The target is a cupin type-2 domain-containing protein: MIDKIKWDQVTEEWVSPNISRRLVYLNNVMVAKLFLRKGTFVPEHHHESEQITWVFKGALEFQIEGRKVVVGEGQVLPIPSNVPHAATALEDTEEVDIFSPIRRDWLEGKDTYLRRT

The starting binder is a nanobody, numbered sequentially along its chain: EVQLLESGGGLVQPGGSLRLSCAASGFTFGDHPMSWVRQAPGKGPEWVSGIKENGDDTYYARSVEGRFTISRDNSKNTLYLQMNSLRAEDTAVYYCAKVLPLGKYMRNVIIYHRGQGTLVTVSS

Predicted structure:
Amino acid sequence: MIDKIKWDQVTEEWVSPNISRRLVYLNNVMVAKLFLRKGTFVPEHHHESEQITWVFKGALEFQIEGRKVVVGEGQVLPIPSNVPHAATALEDTEEVDIFSPIRRDWLEGKDTYLRRT
Amino acid sequence: EVQLLESGGGLVQPGGSLRLSCAASGFTFGDHPMSWVRQAPGKGPEWVSGIKENGDDTYYARSVEGRFTISRDNSKNTLYLQMNSLRAEDTAVYYCAKVLPLGKYMRNVIIYHRGQGTLVTVSS
């Protein structure tokens, strides 16, 4: 049965001491709600999945296409397939990433670039 | 009415062991995947382990793999978590949860019901 879900019903996975995520997905689309502590660095990576990052609180500074792009509250960043990007949390940040196709590497535990301690 | 009743928590030294139990009622237990979820003070609920309906497929968070073992006895409507080699970071309230896994992966689940929890404190 299709029904609504509150984000607090979705389990929280801390992939490092500084990054948590909650995932809701179908066959072809994933929504990830992330929390990043201020100062967190996500190393440069790329993936097949198209990504839209939507910042709800705080700010992320992306390094993408040789540029720095700050994404703050209420702003979105569309990232096409296979475009390399890195990010730094300028504040404690709550943000949503939307992916298509789904991030199978996350579901299979092959996301070592996030799991640095 | 779905009811989940956790037991087996307590105070234990680092390196020790505990076995948690969860008595389930109010639904057909053998038809549902189940999980253990824990919550430390000031944190959101963390998925610990999951088990499919028939008990054959088990899954573990990286932080507990090799130390914890989930099991179920569908004839007794009971879910178990054997916790070995306990560490201070395992200190939390542990909840038995009736869950919906999204697809075939259990690492990220939707919690439909959970009990009141049982406190596990790991302290020297």
């Amino acid at each position: 049965m299709i029904d609504k879900i509150k984000w607090d019903q979705v389990t929280e996975e801390w992939v490092s001491p500084n990054i948590s995520r909650r995932l809701v997905y179908l066959n072809n689309v994933m929504v990830a709600k992330l929390f990043l502590r201020k100062g967190t660095f996500v190393p440069e990576h790329h993936h097949e999945s198209e990504q839209i990052t939507w910042v709800f609180k705080g700010a992320l500074e992306f390094q993408i296409e040789g540029r720095k792009v700050v994404v703050g509250e209420g702003q979105v960043l569309p990232i096409p397939s296979n475009v390399p990007h890195a990010a730094t949390a300028l504040e404690d940040t709550e943000e949503v990433d939307i992916f298509s196709p789904i991030r199978r590497d996350w579901l299979e535990g092959k996301d070592t670039y996030l799991r640095r301690t | 009415e779905v009811q989940l009743l956790e037991s087996g928590g307590g105070l234990v030294q680092p390196g020790g062991s505990l076995r948690l139990s969860c008595a389930a009622s109010g639904f057909t237990f053998g038809d549902h995947p189940m999980s253990w979820v824990r919550q430390a003070p000031g944190k959101g609920p963390e998925w610990v382990s999951g088990i499919k309906e028939n008990g054959d497929d088990t899954y573990y968070a990286r932080s507990v793999e090799g130390r914890f073992t989930i099991s179920r006895d569908n004839s007794k409507n009971t879910l178990y978590l054997q916790m070995n080699s306990l560490r201070a970071e395992d200190t939390a309230v542990y909840y038995c949860a009736k869950v919906l896994p999204l697809g075939k992966y259990m690492r990220n689940v939707i919690i439909y019901h959970r009990g009141q929890g049982t406190l596990v404190t790991v302290s020297s």

Nothing here is measured; all structures and effects on binding are a model's predictions.

Is the binder predicted to bind better or worse after I111->R, in its CDR3 loop?

Result: Worse, apparently. The binder's I111 pairs its backbone with that of target Q9 and rests against target T11. With arginine, the model cannot place the binder reliably, so there are no new contacts to compare. A long, charged side chain may be a poor substitute for a compact, branched one that suits an extended backbone. The starting design remains the parent sequence, on which the next candidate is built.

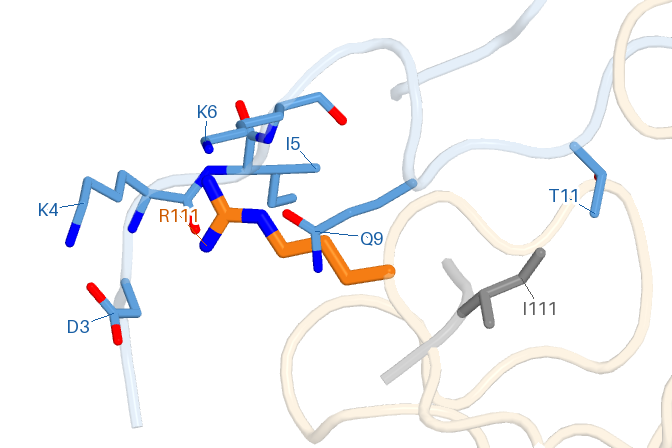
I111->R laid onto the earlier design's pose, with the old side chain in gray, the new one in orange and target residues, including I5, Q9 and T11, in blue. Only one of the repeated predictions is pictured each time, with dashes for its possible hydrogen bonds; only those that persist from model to model count as bonds in the text.

Is the candidate with Y112->E, in CDR3, predicted to bind the target more tightly than the parent sequence does?

Result: Yes, more tightly. The binder's Y112 only grazes target Q9, and glutamate makes no lasting contact there. Elsewhere, binder Y105 gains a hydrogen bond to target R104 and packing against target E108, while framework W47 gains a backbone hydrogen bond with target E12 and framework G44 loses its own. The benefit may therefore be indirect, through the way the binder settles on the target. E112 is carried forward.

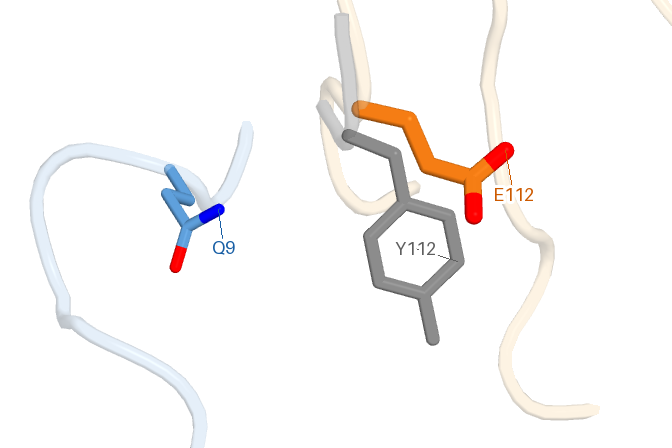
Y112->E, shown with target Q9.

If V109->L is made in CDR3, does predicted binding to the target suffer?

Result: Yes, binding is expected to suffer. The binder's V109 hydrogen-bonds to target T11 through its backbone and also packs against it. Leucine keeps the hydrogen bonding but loses the packing, and binder I110 loses its contact with target Q9. Both side chains are hydrophobic, so the likely issue is shape: leucine is longer and branches farther from the backbone. The parent sequence keeps V109.

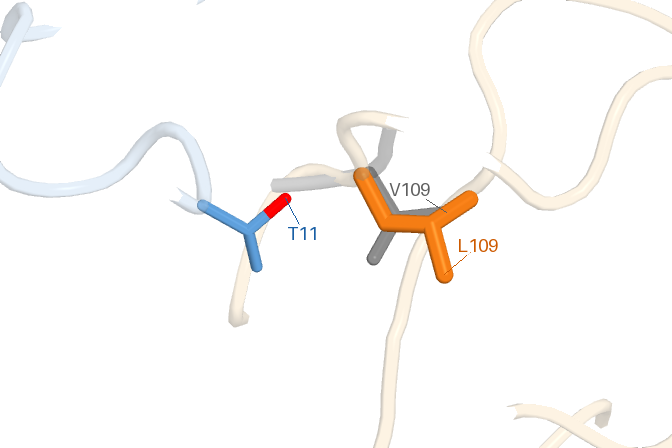
V109->L, shown with target T11.

In the model, does the candidate with L100->R, in CDR3, still hold onto the target as well as before?

Result: Yes, and it is predicted to hold even better. Neither leucine nor arginine at this binder position touches the target consistently, and the only change elsewhere is that binder I110 stops packing against target Q9. The contacts do not explain the gain. R100 joins E112 in the parent sequence.

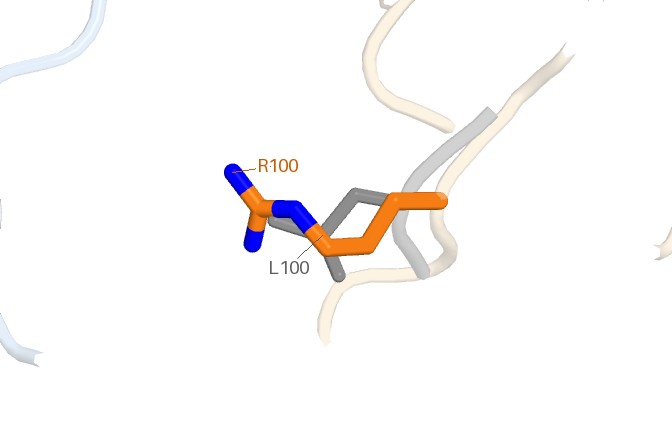
L100->R, with no target residue near enough to be drawn.

True or false: I110->Y, in CDR3, is expected to cost the binder some of its binding to the target.

Result: False; predicted binding stays about the same. The binder's I110 lies against target I5 and V10. Tyrosine keeps that packing, extends it to target K6 and Q9, and hydrogen-bonds to Q9 and the backbone of K6. Binder L102 also trades target Y25 for V10, and the backbone of binder I111 gains a hydrogen bond to target Q9. The added contacts bring no net benefit, perhaps because the new hydrogen bonds only replace ones made with water. The parent sequence keeps I110.

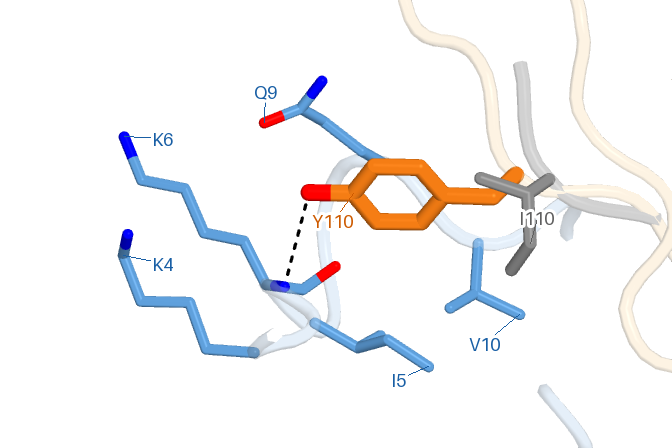
I110->Y, shown with target K4, I5, K6, Q9 and V10.

Should I110->T be considered a gain-of-binding mutation in the model?

Result: No, it is predicted to lose binding. Where the binder's isoleucine packs against target I5 and V10, threonine only brushes target I5 and Q9. Threonine has similar branching but is smaller and more polar. Taken with the tyrosine candidate, this suggests that the position needs enough nonpolar surface to cover the target's I5 and V10. The mutation is dropped.

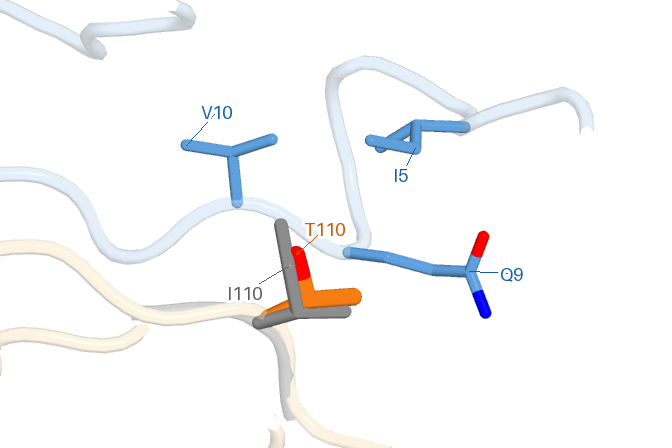
I110->T, shown with target I5, Q9 and V10.

Is the binder expected to bind better or worse after Y105->L, in CDR3?

Result: Worse, according to the model. The binder's Y105 packs against target Y25, L107 and E108 and hydrogen-bonds to target R104. Leucine holds none of these contacts, and binder L102 also comes away from target V24. Binder I111 gains a backbone hydrogen bond to target Q9 and binder R107 leaves the like charge of target R115, but these do not appear to compensate. A broad ring with a polar tip probably suits this partly hydrophobic, partly charged patch better than a short aliphatic chain does. Y105 stays.

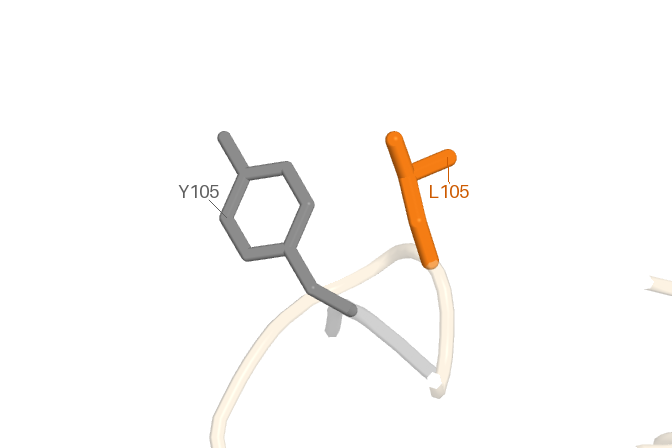
Y105->L, with the old binder laid onto the new pose and no target residue near enough to be drawn.

Does the model have the candidate with G103->A, in CDR3, binding more tightly than the parent sequence?

Result: No, it is predicted to bind less tightly. The backbone of the binder's G103 hydrogen-bonds to target Y25, whereas alanine loses that bond and makes only glancing contact. Glycine can adopt backbone angles that are costly for other residues, so even a methyl group may disturb this part of the loop. The parent sequence keeps G103.

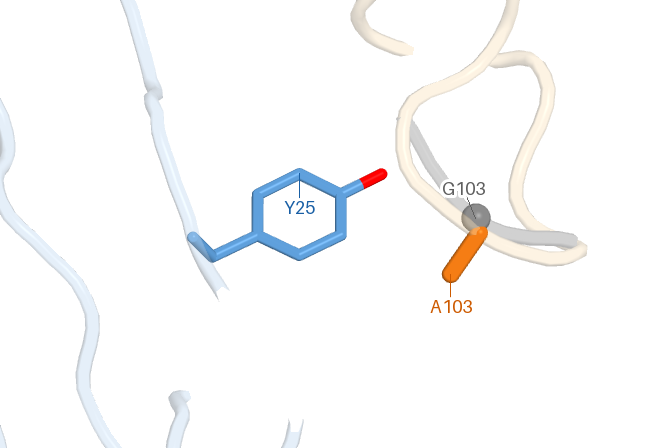
G103->A, shown with target Y25.

If N108->F is made in CDR3, does modelled binding to the target suffer?

Result: No, binding is actually predicted to improve. The binder's N108 touches target L23, and phenylalanine reaches both L23 and target L107. A large nonpolar ring plausibly suits these leucines better than a small polar amide does. Binder Y105 also gains a hydrogen bond to target E108, as does the backbone of binder I111 to target Q9. F108 is carried forward with R100 and E112.

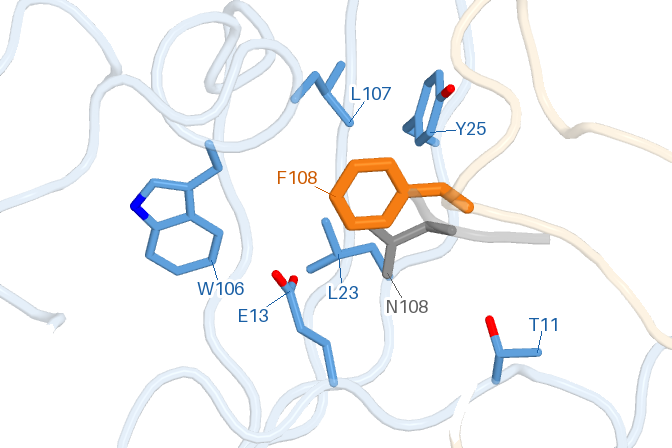
N108->F, shown with target residues including L23, Y25, W106 and L107.

Is the candidate with P101->V, in CDR3, expected to hold onto the target as well as before?

Result: Yes, and even better in the prediction. Neither proline nor valine at this binder position has a stable contact with the target, and the neighbouring binder L102 loses its packing against target Y25. Removing proline's ring may let the loop take a more favorable shape, but the contacts do not account for the result. V101 enters the parent sequence.

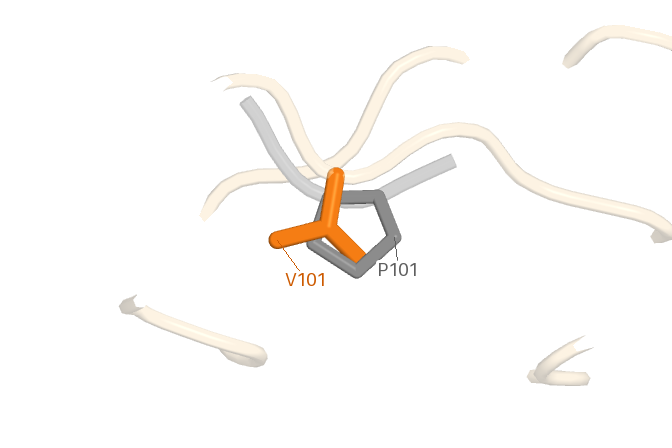
P101->V, with no target residue close enough to appear.

True or false: R107->I, in CDR3, costs the binder some of its predicted binding.

Result: True, and the computed loss is large. The binder's R107 forms a salt bridge with target E13 and hydrogen-bonds to the backbone of target W106 and L107, although it lies near the positive charges of target R21 and R115. Isoleucine gives all this up for a backbone hydrogen bond to target T11. Binder Y105 also loses its hydrogen bond to target E108, while packing appears between binder Y105 and target Y25 and between framework R62 and target R115. The arginine's polar network seems to be worth far more than any repulsion it incurs. R107 stays.

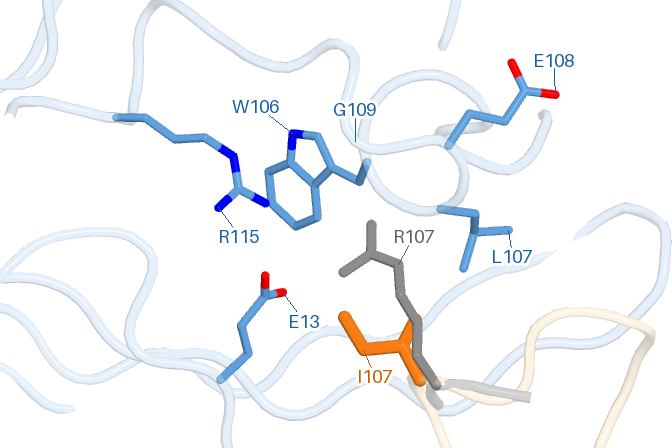
R107->I, shown with target residues including E13, W106, L107 and R115.

Should F108->L count as a predicted gain-of-binding mutation?

Result: No, it loses a great deal of binding in the model. The binder's F108 spans target L23 and L107, but leucine leaves both and lies against target Y25. Binder Y105 loses its packing and hydrogen bond with target E108, and binder R107 shifts away from target R115 and gains a backbone hydrogen bond to target T11. Hydrophobicity alone appears insufficient here; the ring's reach and flat shape probably matter. The parent sequence keeps F108.

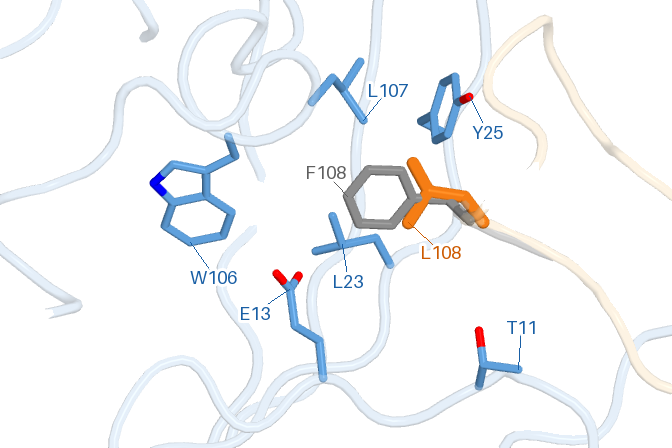
F108->L, shown with target residues including L23, Y25 and L107.

Does the model expect the binder to bind better or worse after G103->M?

Result: Worse, by prediction. In the current parent sequence, binder G103 only skims target Y25, whereas methionine packs against target Y25 and L26. Binder Y105 and F108 also gain contact with target Y25, but Y105 gives up its packing and hydrogen bond with target E108 and bonds to target R104 instead. Since both alanine and methionine fare worse, the loop may depend on glycine's backbone freedom more than on anything a side chain can add. G103 is retained.

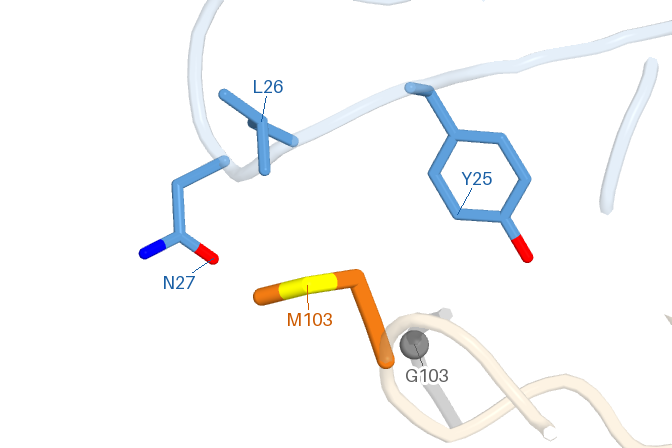
G103->M, shown with target Y25, L26 and N27.

Is the V109->Y candidate computed to bind the target more tightly than the parent sequence does?

Result: No, far less tightly. The binder's V109 packs against target T11 while their backbones pair, and with tyrosine the model finds no dependable bound arrangement. Together with the leucine candidate, this suggests that room beside target T11 is limited and that a bulky ring disrupts the fit more severely. The mutation is not kept.

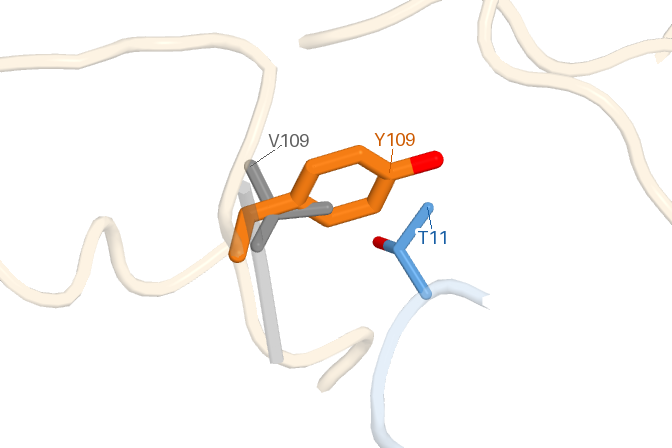
V109->Y, shown with target T11.

If F108->N is made, restoring the starting residue, does predicted binding suffer?

Result: Yes, binding is expected to suffer. Asparagine still touches target L23 but no longer reaches target L107. Binder R107 loses its salt bridge with target E13, and binder Y105 its hydrogen bond to target E108, while binder L102, G103 and Y105 gain contacts with target Y25. This agrees with the earlier N108->F comparison and suggests that the ring also helps position its neighbours. The loss is milder than with leucine, another sign that nonpolar character alone is not the explanation. F108 stays.

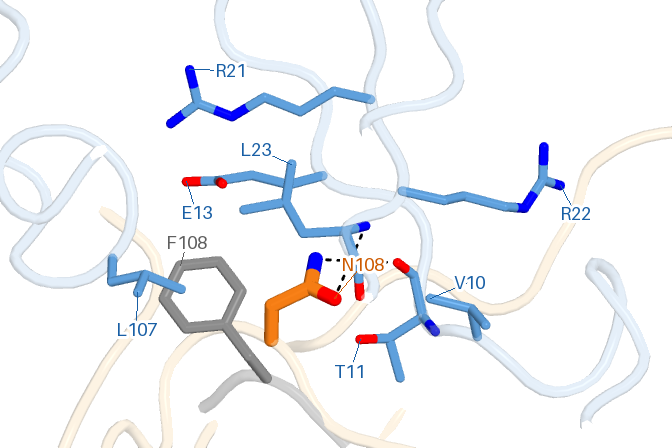
F108->N, shown with target residues including E13, R21, L23 and L107.

The best design overall carries L100->R, P101->V, N108->F and Y112->E. It is predicted to bind far better than the starting nanobody, with a confidently modelled interface.

Its sequence is: EVQLLESGGGLVQPGGSLRLSCAASGFTFGDHPMSWVRQAPGKGPEWVSGIKENGDDTYYARSVEGRFTISRDNSKNTLYLQMNSLRAEDTAVYYCAKVRVLGKYMRFVIIEHRGQGTLVTVSS

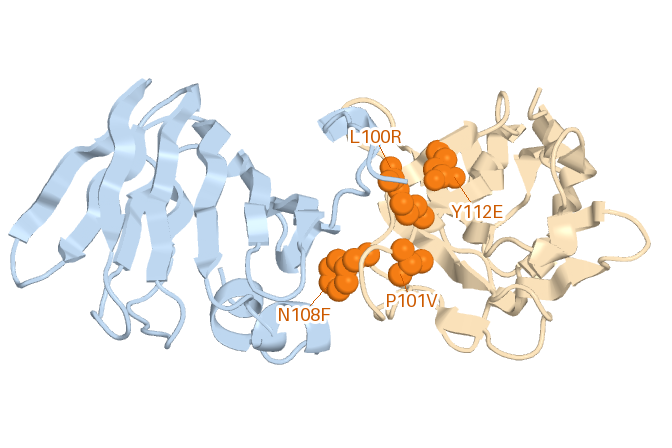
The whole final complex, with the target in pale blue, the binder in pale orange and the side chains that differ from the start as orange spheres.

Against this target, the predictions favor a CDR3 that pairs its backbone with target T11 and Q9 through binder V109 and I111, both compact, branched and hydrophobic. Between them, position 110 appears to need enough nonpolar surface for target I5 and V10, which isoleucine and tyrosine supply about equally. The predictions also favor binder R107 for target E13 and the nearby target backbone, the ring of binder F108 across target L23 and L107, and binder Y105 against target L107 and E108. Binder L102 meets target V24, and framework K43, G44, P45 and W47 contact the target stretch containing T11, E12 and W14, though no candidate tests these positions.

Away from direct contact, the model prefers binder R100, V101 and E112, for reasons the contacts leave unclear. It disfavors replacing G103 with alanine or methionine, exchanging the rings at 105 or 108 for leucine, returning 108 to asparagine, putting isoleucine at 107, enlarging 109, making 110 small and polar, and placing arginine at 111. Extra contacts alone, as with Y110 or M103 in the binder, do not ensure better predicted binding.